User: The target is a DUF1868 domain-containing protein from Enterocloster: MEQRIETKNIGRKFNPDGSVRFFPGNTVISKLHEDSEIYPLISRISRSFREVQGSKYAFLPEHSFHMTVIQGVCDEDRKAELWSRHLSLETPLEETDVFFEQQFSRAKPLGQVKMVFDRVDTERDIIIVRFGPAAETDRKRMEEYRSELSELLGIRFPDHDSYGFHVSVAYKLWKLEPEEETAVEQVRDQWNETCSVSRPSFLLPQPELTFFENMFEFRSQRFKR

The starting binder is a nanobody: EVQLVESGGGLVQPGRSLTLSCAASGFITSKKLMGWYRQAPGKQRELVAAIDFLLIIYADSVKGRFTISRDNAKNSIYLQMNSLRPEDTALYYCARIRLLKGGRLGYVWGQGTQVTVSS

Here is the predicted structure of the unmutated complex.
């Protein structure tokens, strides 16, 4: 009997059919536009996974590809460790948007930061491409920028000091059968092998404060919530 | 038994071309990461080009001059080397490249074929 078993991604971010749910928040990201150096690689990685397992994942639209620099808040995650220390846990999301917009405008622009491929990871019910700063100077610029934004926004999640930069490709909706898991792992391993030789890199686009109401679209202009 | 056998090296004048071949046995190359490396006297072995079913990679020093290709029917890879320069002089190795646990690369090497570019 072929029974599908849900992951945690169904019921919060996604419906069982892979369509998005209302899941509003804000976040500071670097958008990966079509003319970005790394966009063709991310797109190709996404397609390769879709070819071996297209039905049990919700694949993110390529126009939504981005790298989170520092998280904002999610309306559904109103816990002290996932919220701004400058705002009440009861603050309406629209007011957090206005506050963060004002605070973000005070931050110094990020200097030039080069990111380099680390690995493709499929382990947490999500397919992501991990990147790290290419050199010590890149790492220090990113740390200083994140520290400044942490103070301005009042955001310091438990993983702040150990944050792993990545680009999300697809969310797993349904647990995989062993043969399906093997196929996904083979694609992952092939990419990790090739990219460990080529070590793809890119200059991180200037981060923007963005707003979302679902996982498919991140906008630079506030919503009327 | 896994073997890689290179051929096609030789002595050529600057500006000329050579084609290197690598025949694989004991495994199927079609979805494996394969590459050409070279080692000049007194230098470390360096990547020249690599190919898998997704991507082709070239060292900056050879881009536009060298082309890697694969013939799955012959279980072979090739390196077309055009506009050869004296600094391309090296022993050229075919390799199967693997990512090992811990993130280090592992290799299966051929015995190498000498390319000498001299006027």
């Amino acid at each position: 009997m072929e029974q599908r078993i849900e992951t945690k991604n169904i019921g919060r971010k996604f419906n069982p059919d892979g369509s998005v749910r209302f899941f509003p928040g804000n976040t500071v990201i670097s958008k990966l536009h079509e003319d970005s150096e790394i966009y063709p690689l991310i797109s190709r990685i996404s397609r390769s996974f879709r070819e071996v397992q297209g039905s049990k994942y919700a694949f993110l639209p390529e126009h939504s590809f981005h790298m989170t620099v520092i998280q904002g808040v999610c309306d559904e995650d109103r816990k002290a460790e996932l919220w701004s220390r400058h705002l009440s846990l009861e603050t309406p999301l629209e007011e957090t948007d206005v506050f963060f917009e004002q605070q973000f405008s005070r931050a110094k622009p990020l200097g030039q930061v080069k990111m380099v491929f680390d690995r493709v990871d499929t382990e947490r019910d999500i397919i992501i491409v991990r990147f790290g700063p290419a050199a010590e100077t890149d790492r220090k610029r990113m740390e200083e920028y994140r520290s400044e934004l942490s103070e301005l926004l009042g955001i310091r999640f438990p993983d702040h000091d150990s944050y792993g930069f990545h680009v999300s490709v697809a969310y797993k909706l349904w647990k995989l059968e062993p043969e399906e898991e093997t196929a996904v792992e083979q694609v992952r391993d092939q990419w990790n092998e090739t990219c460990s030789v080529s070590r793809p890199s890119f200059l991180l686009p200037q981060p923007e404060l963005t707003f979302f109401e679902n996982m498919f679209e991140f906008r630079s202009q506030r919503f009327k919530r | 038994e896994v073997q890689l056998v290179e051929s096609g090296g030789g002595l050529v004048q600057p500006g000329r071309s050579l084609t290197l071949s690598c025949a694989a046995s004991g495994f199927i190359t079609s979805k494996k990461l394969m590459g050409w490396y070279r080692q000049a006297p007194g230098k470390q072995r360096e990547l020249v080009a690599a190919i898998d079913f997704l991507l082709i990679i070239y060292a900056d020093s050879v881009k536009g001059r060298f082309t890697i290709s694969r013939d799955n029917a012959k279980n072979s890879i090739y390196l077309q080397m055009n506009s050869l320069r004296p600094e391309d002089t090296a022993l050229y190795y075919c390799a199967r490249i693997r990512l090992l646990k811990g993130g280090r690369l592992g290799y299966v090497w051929g015995q190498g074929t000498q390319v000498t570019v001299s006027s």

Where do they meet?

Advisor: On a helical patch of the target, mainly Q190 to S198, plus R44. Numbering is sequential along each chain, with no antibody scheme. The binder's CDR2 covers target Q190, W191 and T194, its CDR3 reaches target N192 and E193, and binder L33, L47, I57, I97 and L105 surround target V197. All structures and binding effects here are computed predictions, not measurements.

User: With the start as the working design, what does I57D do? This CDR2 isoleucine rests against target V197 and S198.

Advisor: Predicted binding is greatly reduced, and no reliable pose emerges. Aspartate probably loses the nonpolar contact and puts a charge where it is costly to bury.

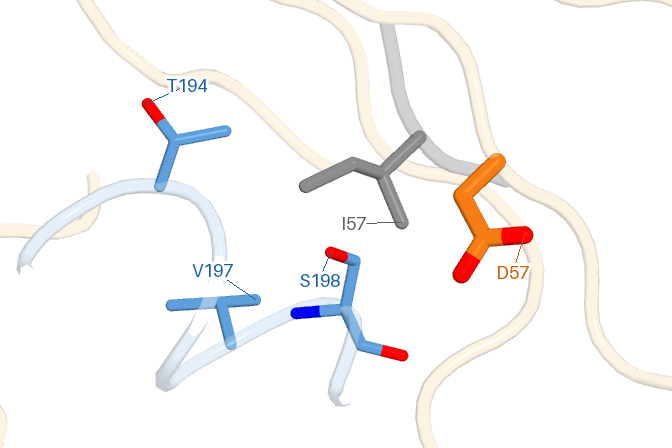
I57D near target T194, V197 and S198, with the old side chain gray, the new one orange and target residues blue. The close-ups each come from a single predicted structure, whose polar contacts are dashed; the text counts only contacts that most of the models share.

User: What about L54W, L55Y and I57W, all in CDR2? L54 touches target W191 and makes a backbone hydrogen bond to R44, L55 meets target W191 and T194, and I57 meets target V197 and S198.

Advisor: This mutant is a poorer predicted binder, with uncertain placement. Three aromatic side chains may crowd the loop, though none can be blamed individually.

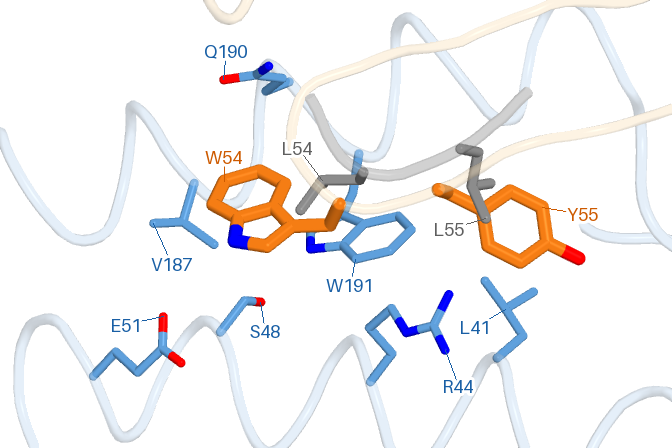
L54W and L55Y near target L41, R44, Q190 and W191.

User: And F53S, L54I and L99D? In CDR2, F53 touches target Q190, and L54 target R44 and W191. In CDR3, L99 lies against target N192 and E193, with a backbone hydrogen bond to the latter.

Advisor: Predicted binding falls sharply, leaving no trustworthy contacts. Aspartate could repel target E193, but the lost ring or isoleucine's different branching may also matter.

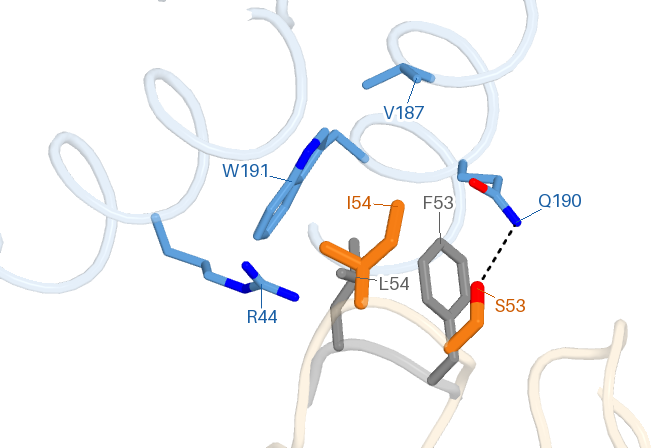
L54I and F53S near target R44, V187, Q190 and W191.

User: What does A50L do? This CDR2 alanine has no consistent target contact.

Advisor: It reduces predicted binding, and the pose is uncertain. No lost contact explains that; perhaps leucine displaces neighboring binder side chains.

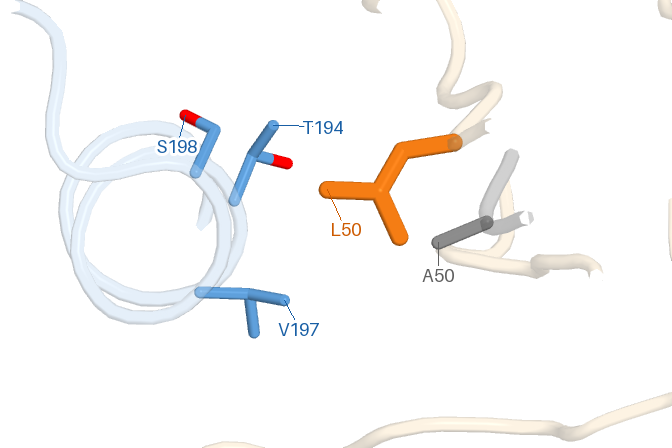
A50L near target T194, V197 and S198.

User: How about L99Y, changing the leucine against target N192 and E193?

Advisor: The mutant is a far poorer predicted binder and cannot be placed reliably. A rigid ring may fit badly where leucine lies along the helix, disturbing the backbone hydrogen bond too.

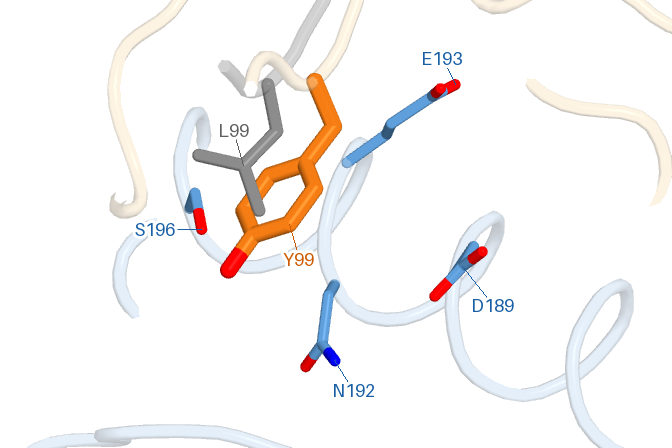
L99Y near target D189, N192, E193 and S196.

User: And L33G, I57P and L99P? L33 in CDR1 touches target E193 and V197, I57 target V197 and S198, and L99 target N192 and E193.

Advisor: Predicted binding is much reduced, with no dependable pose. Each CDR loses a hydrophobic side chain, while glycine loosens a backbone and proline restricts it. Any of these could contribute.

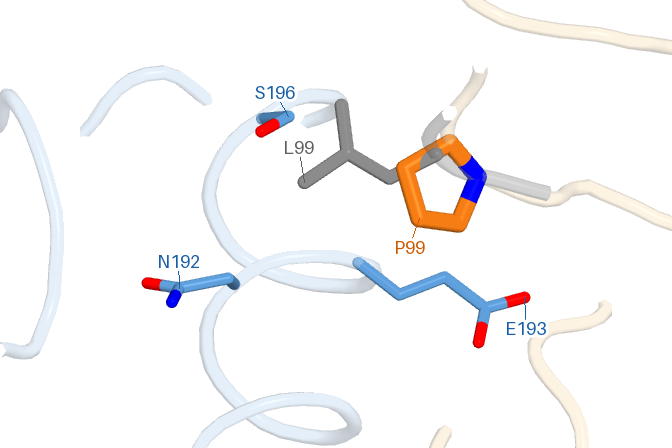
L99P near target N192, E193 and S196.

User: What about M34D, at a CDR1 position without stable target contact?

Advisor: Predicted binding is greatly improved, and this becomes the working design. D34 makes no stable target contact either, so contacts do not explain the gain. This position usually faces the nanobody core, so an indirect effect on loop shape is possible.

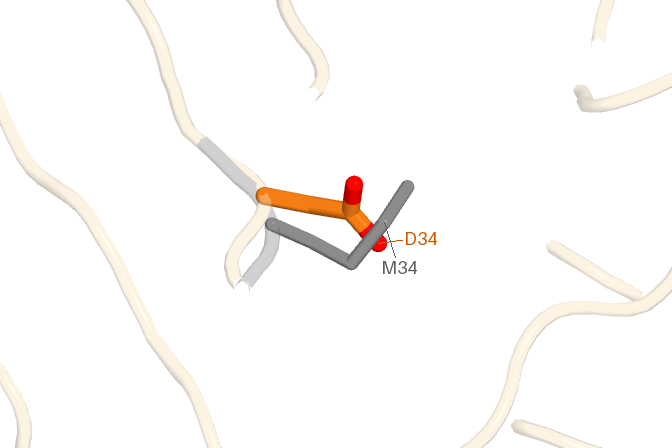
M34D, with no target residue close enough to be drawn.

User: On that background, what does F53D do? The phenylalanine leans on target Q190.

Advisor: It gives a much poorer predicted binder whose pose is unresolved. In this background, aspartate apparently does not make up for the ring's packing.

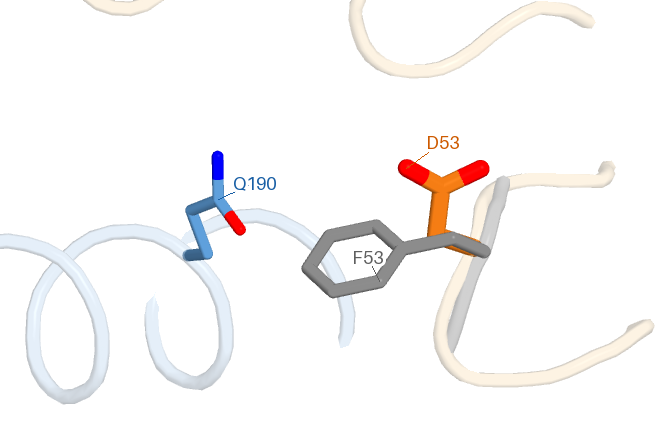
F53D laid onto the earlier design's pose, beside target Q190.

User: How do K31H, L55Y and L99R fare? K31 in CDR1 grazes target Q190, L55 touches target W191 and T194, and L99 target N192 and E193.

Advisor: Predicted binding drops steeply, and the new contacts are unclear. Arginine might seem a partner for target E193, but the result fits a preference for leucine at 99. The other two mutations may share responsibility.

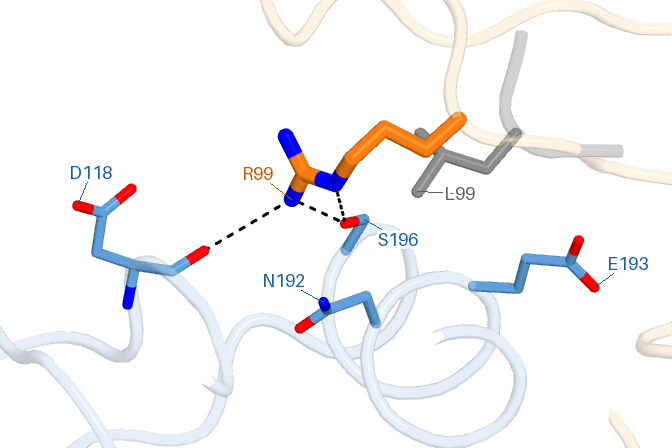
L99R near target D118, N192, E193 and S196.

User: And R98Y? This CDR3 arginine only brushes target E193.

Advisor: Predicted binding is strongly reduced, without a convincing pose. So light a contact hardly explains that. Arginine may support the loop or supply favorable charge near the glutamate.

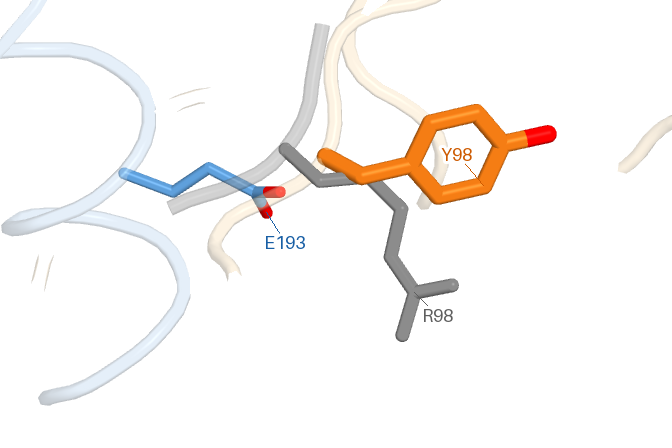
R98Y beside target E193.

User: What about L55M, where leucine sits against target W191 and T194?

Advisor: This is a better predicted binder, so L55M joins M34D in the working design. Methionine touches the same target residues. Its flexible, unbranched chain probably settles against them more comfortably while keeping the contact nonpolar.

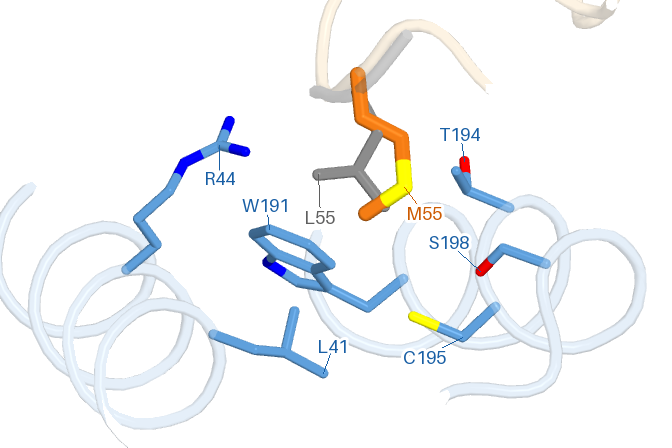
L55M near target L41, R44, W191, T194 and C195.

User: What happens with L33F, L99Y and L105A? L33 contacts target E193 and V197, L99 target N192 and E193, and L105 in CDR3 target V197.

Advisor: There is a large loss of predicted binding, and no clear pose. L99Y was already damaging alone on the starting design. Adding bulk at 33 and removing it at 105 may also spoil the fit around target V197.

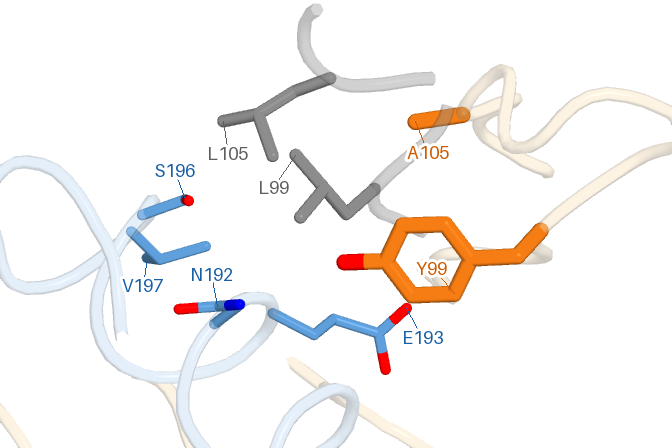
L99Y and L105A laid onto the earlier design's pose, near target N192, E193, S196 and V197.

User: And T29S, D34M and F53D? Neither T29 nor D34 in CDR1 holds a target contact, while F53 rests on target Q190.

Advisor: Predicted binding is improved, and all three enter the working design, restoring M34. D53 now hydrogen-bonds to target Q190, which binder K31 also lies against, and binder R96 forms a salt bridge with target E193. Binder L47 and I97 lose their packing against target V197.

The new polar contacts may outweigh that loss. Yet F53D alone was harmful alongside T29, D34 and L55, and aspartate at 34 was helpful earlier. These effects seem to depend on their surroundings, so no single mutation earns the credit.

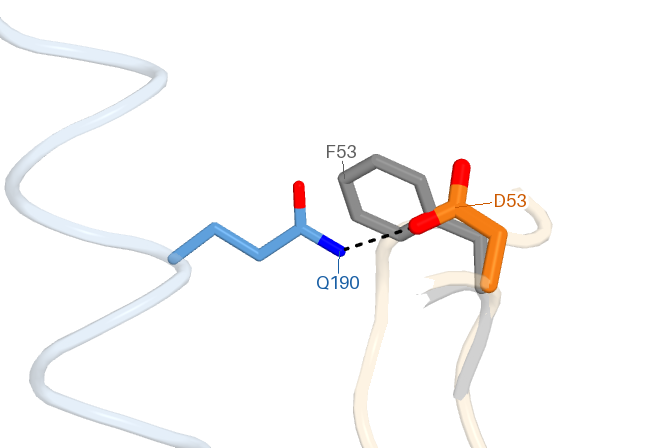
F53D beside target Q190.

User: What does K31R do? The lysine now touches target Q190 and makes a backbone hydrogen bond to it.

Advisor: Predicted binding is essentially unchanged, so the working design keeps K31. Arginine preserves both interactions, plausibly because it is similarly long and positive, and a backbone bond need not depend on the side chain.

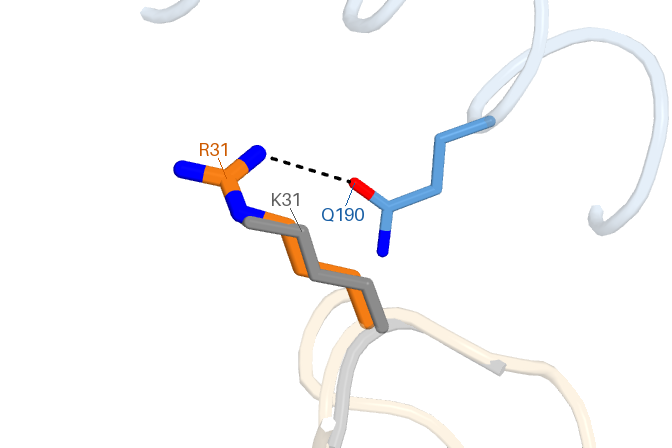
K31R beside target Q190.

User: How about D52N, G102S and R104S? D52 in CDR2 presses against target T194 and hydrogen-bonds to it. The other two, in CDR3, have no lasting target contact.

Advisor: This is about an equal predicted binder, and the working design stays. N52 keeps the hydrogen bond without the packing, and binder L47 regains contact with target V197. Hydrogen bonding seems more important than charge at 52.

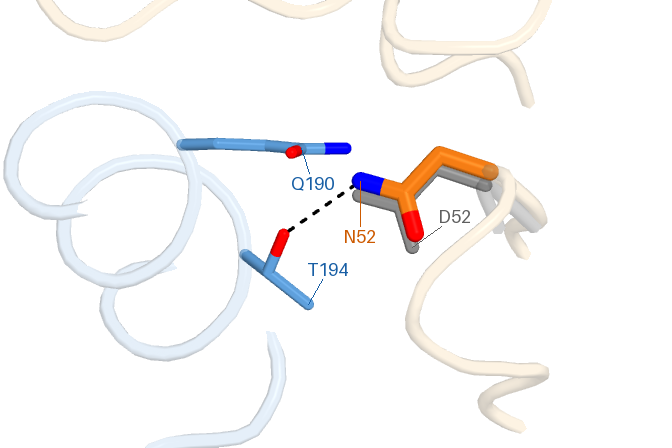
D52N near target Q190 and T194.

User: And D52K, M55I and I97V? D52 bonds to target T194, M55 now leans mainly on that same threonine, and I97 in CDR3 skims target E193 and V197.

Advisor: Predicted binding is greatly reduced, with no credible placement. Lysine may be too long to keep the hydrogen bond, though branching at 55 or shortening at 97 could also hurt.

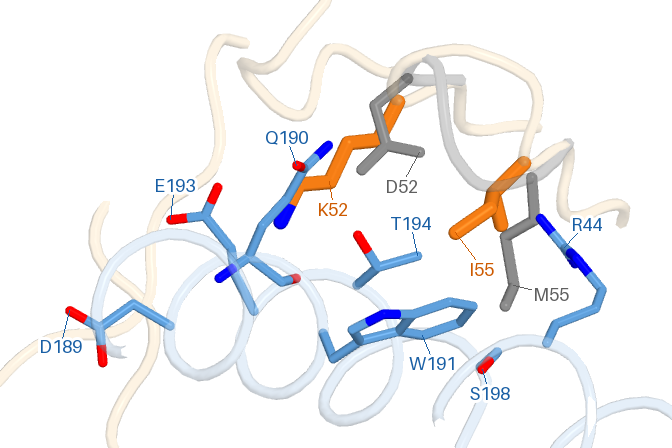
M55I and D52K laid onto the earlier design's pose, near target R44, Q190, W191 and T194.

User: What about D52Y, I97E and L99K? D52 bonds to target T194, I97 lightly touches target E193 and V197, and L99 lies along target N192 and E193.

Advisor: The mutant is a far poorer predicted binder, and its contacts are uncertain. Tyrosine may crowd target T194, glutamate may repel target E193, and lysine may pack less well than leucine. Their effects cannot be separated.

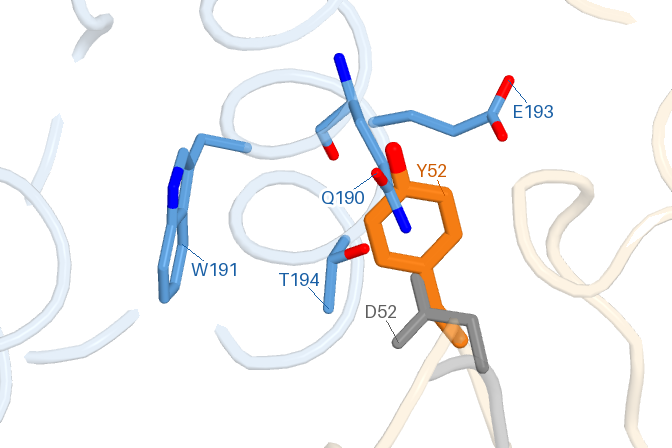
D52Y laid onto the earlier design's pose, near target Q190, W191, E193 and T194.

User: Which design ranks highest overall?

Advisor: The one carrying T29S, F53D and L55M relative to the start: EVQLVESGGGLVQPGRSLTLSCAASGFISSKKLMGWYRQAPGKQRELVAAIDDLMIIYADSVKGRFTISRDNAKNSIYLQMNSLRPEDTALYYCARIRLLKGGRLGYVWGQGTQVTVSS

It is a far better predicted binder than the start, with a confidently modelled interface.

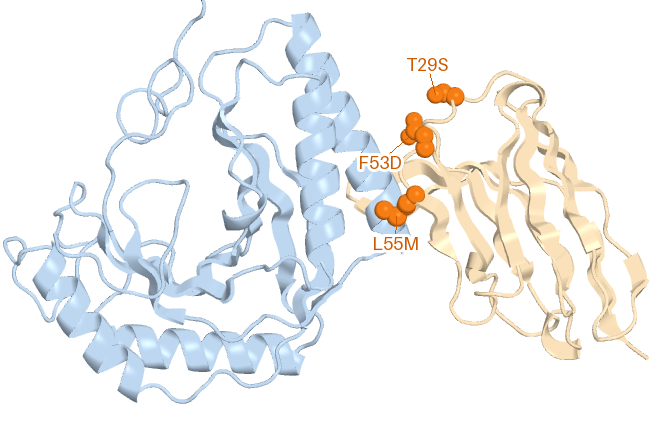
The whole final complex, with the target pale blue, the binder pale orange and side chains that differ from the start as orange spheres.

User: What does this target want from a binder?

Advisor: The predictions favor aliphatic side chains along the helix: binder L33, I57 and L105 around target V197, L54 against target W191 with its backbone bond to R44, and methionine over leucine at 55 against target T194. They also favor binder L99 along target N192 and E193. Every mutant replacing it fares much worse, although only tyrosine is tested alone.

For polar contacts, they favor a small hydrogen-bonding residue at 52, aspartate or asparagine, for target T194, and binder R96 opposite target E193. Target Q190 accepts lysine or arginine at 31, and aspartate at 53 in a suitable background.

They disfavor aspartate at 57, leucine at 50 and tyrosine at 98. With less certainty about individual mutations, they also argue against crowding CDR2 with aromatics, placing large residues at 52, and swapping contacting hydrophobic residues for glycine or proline.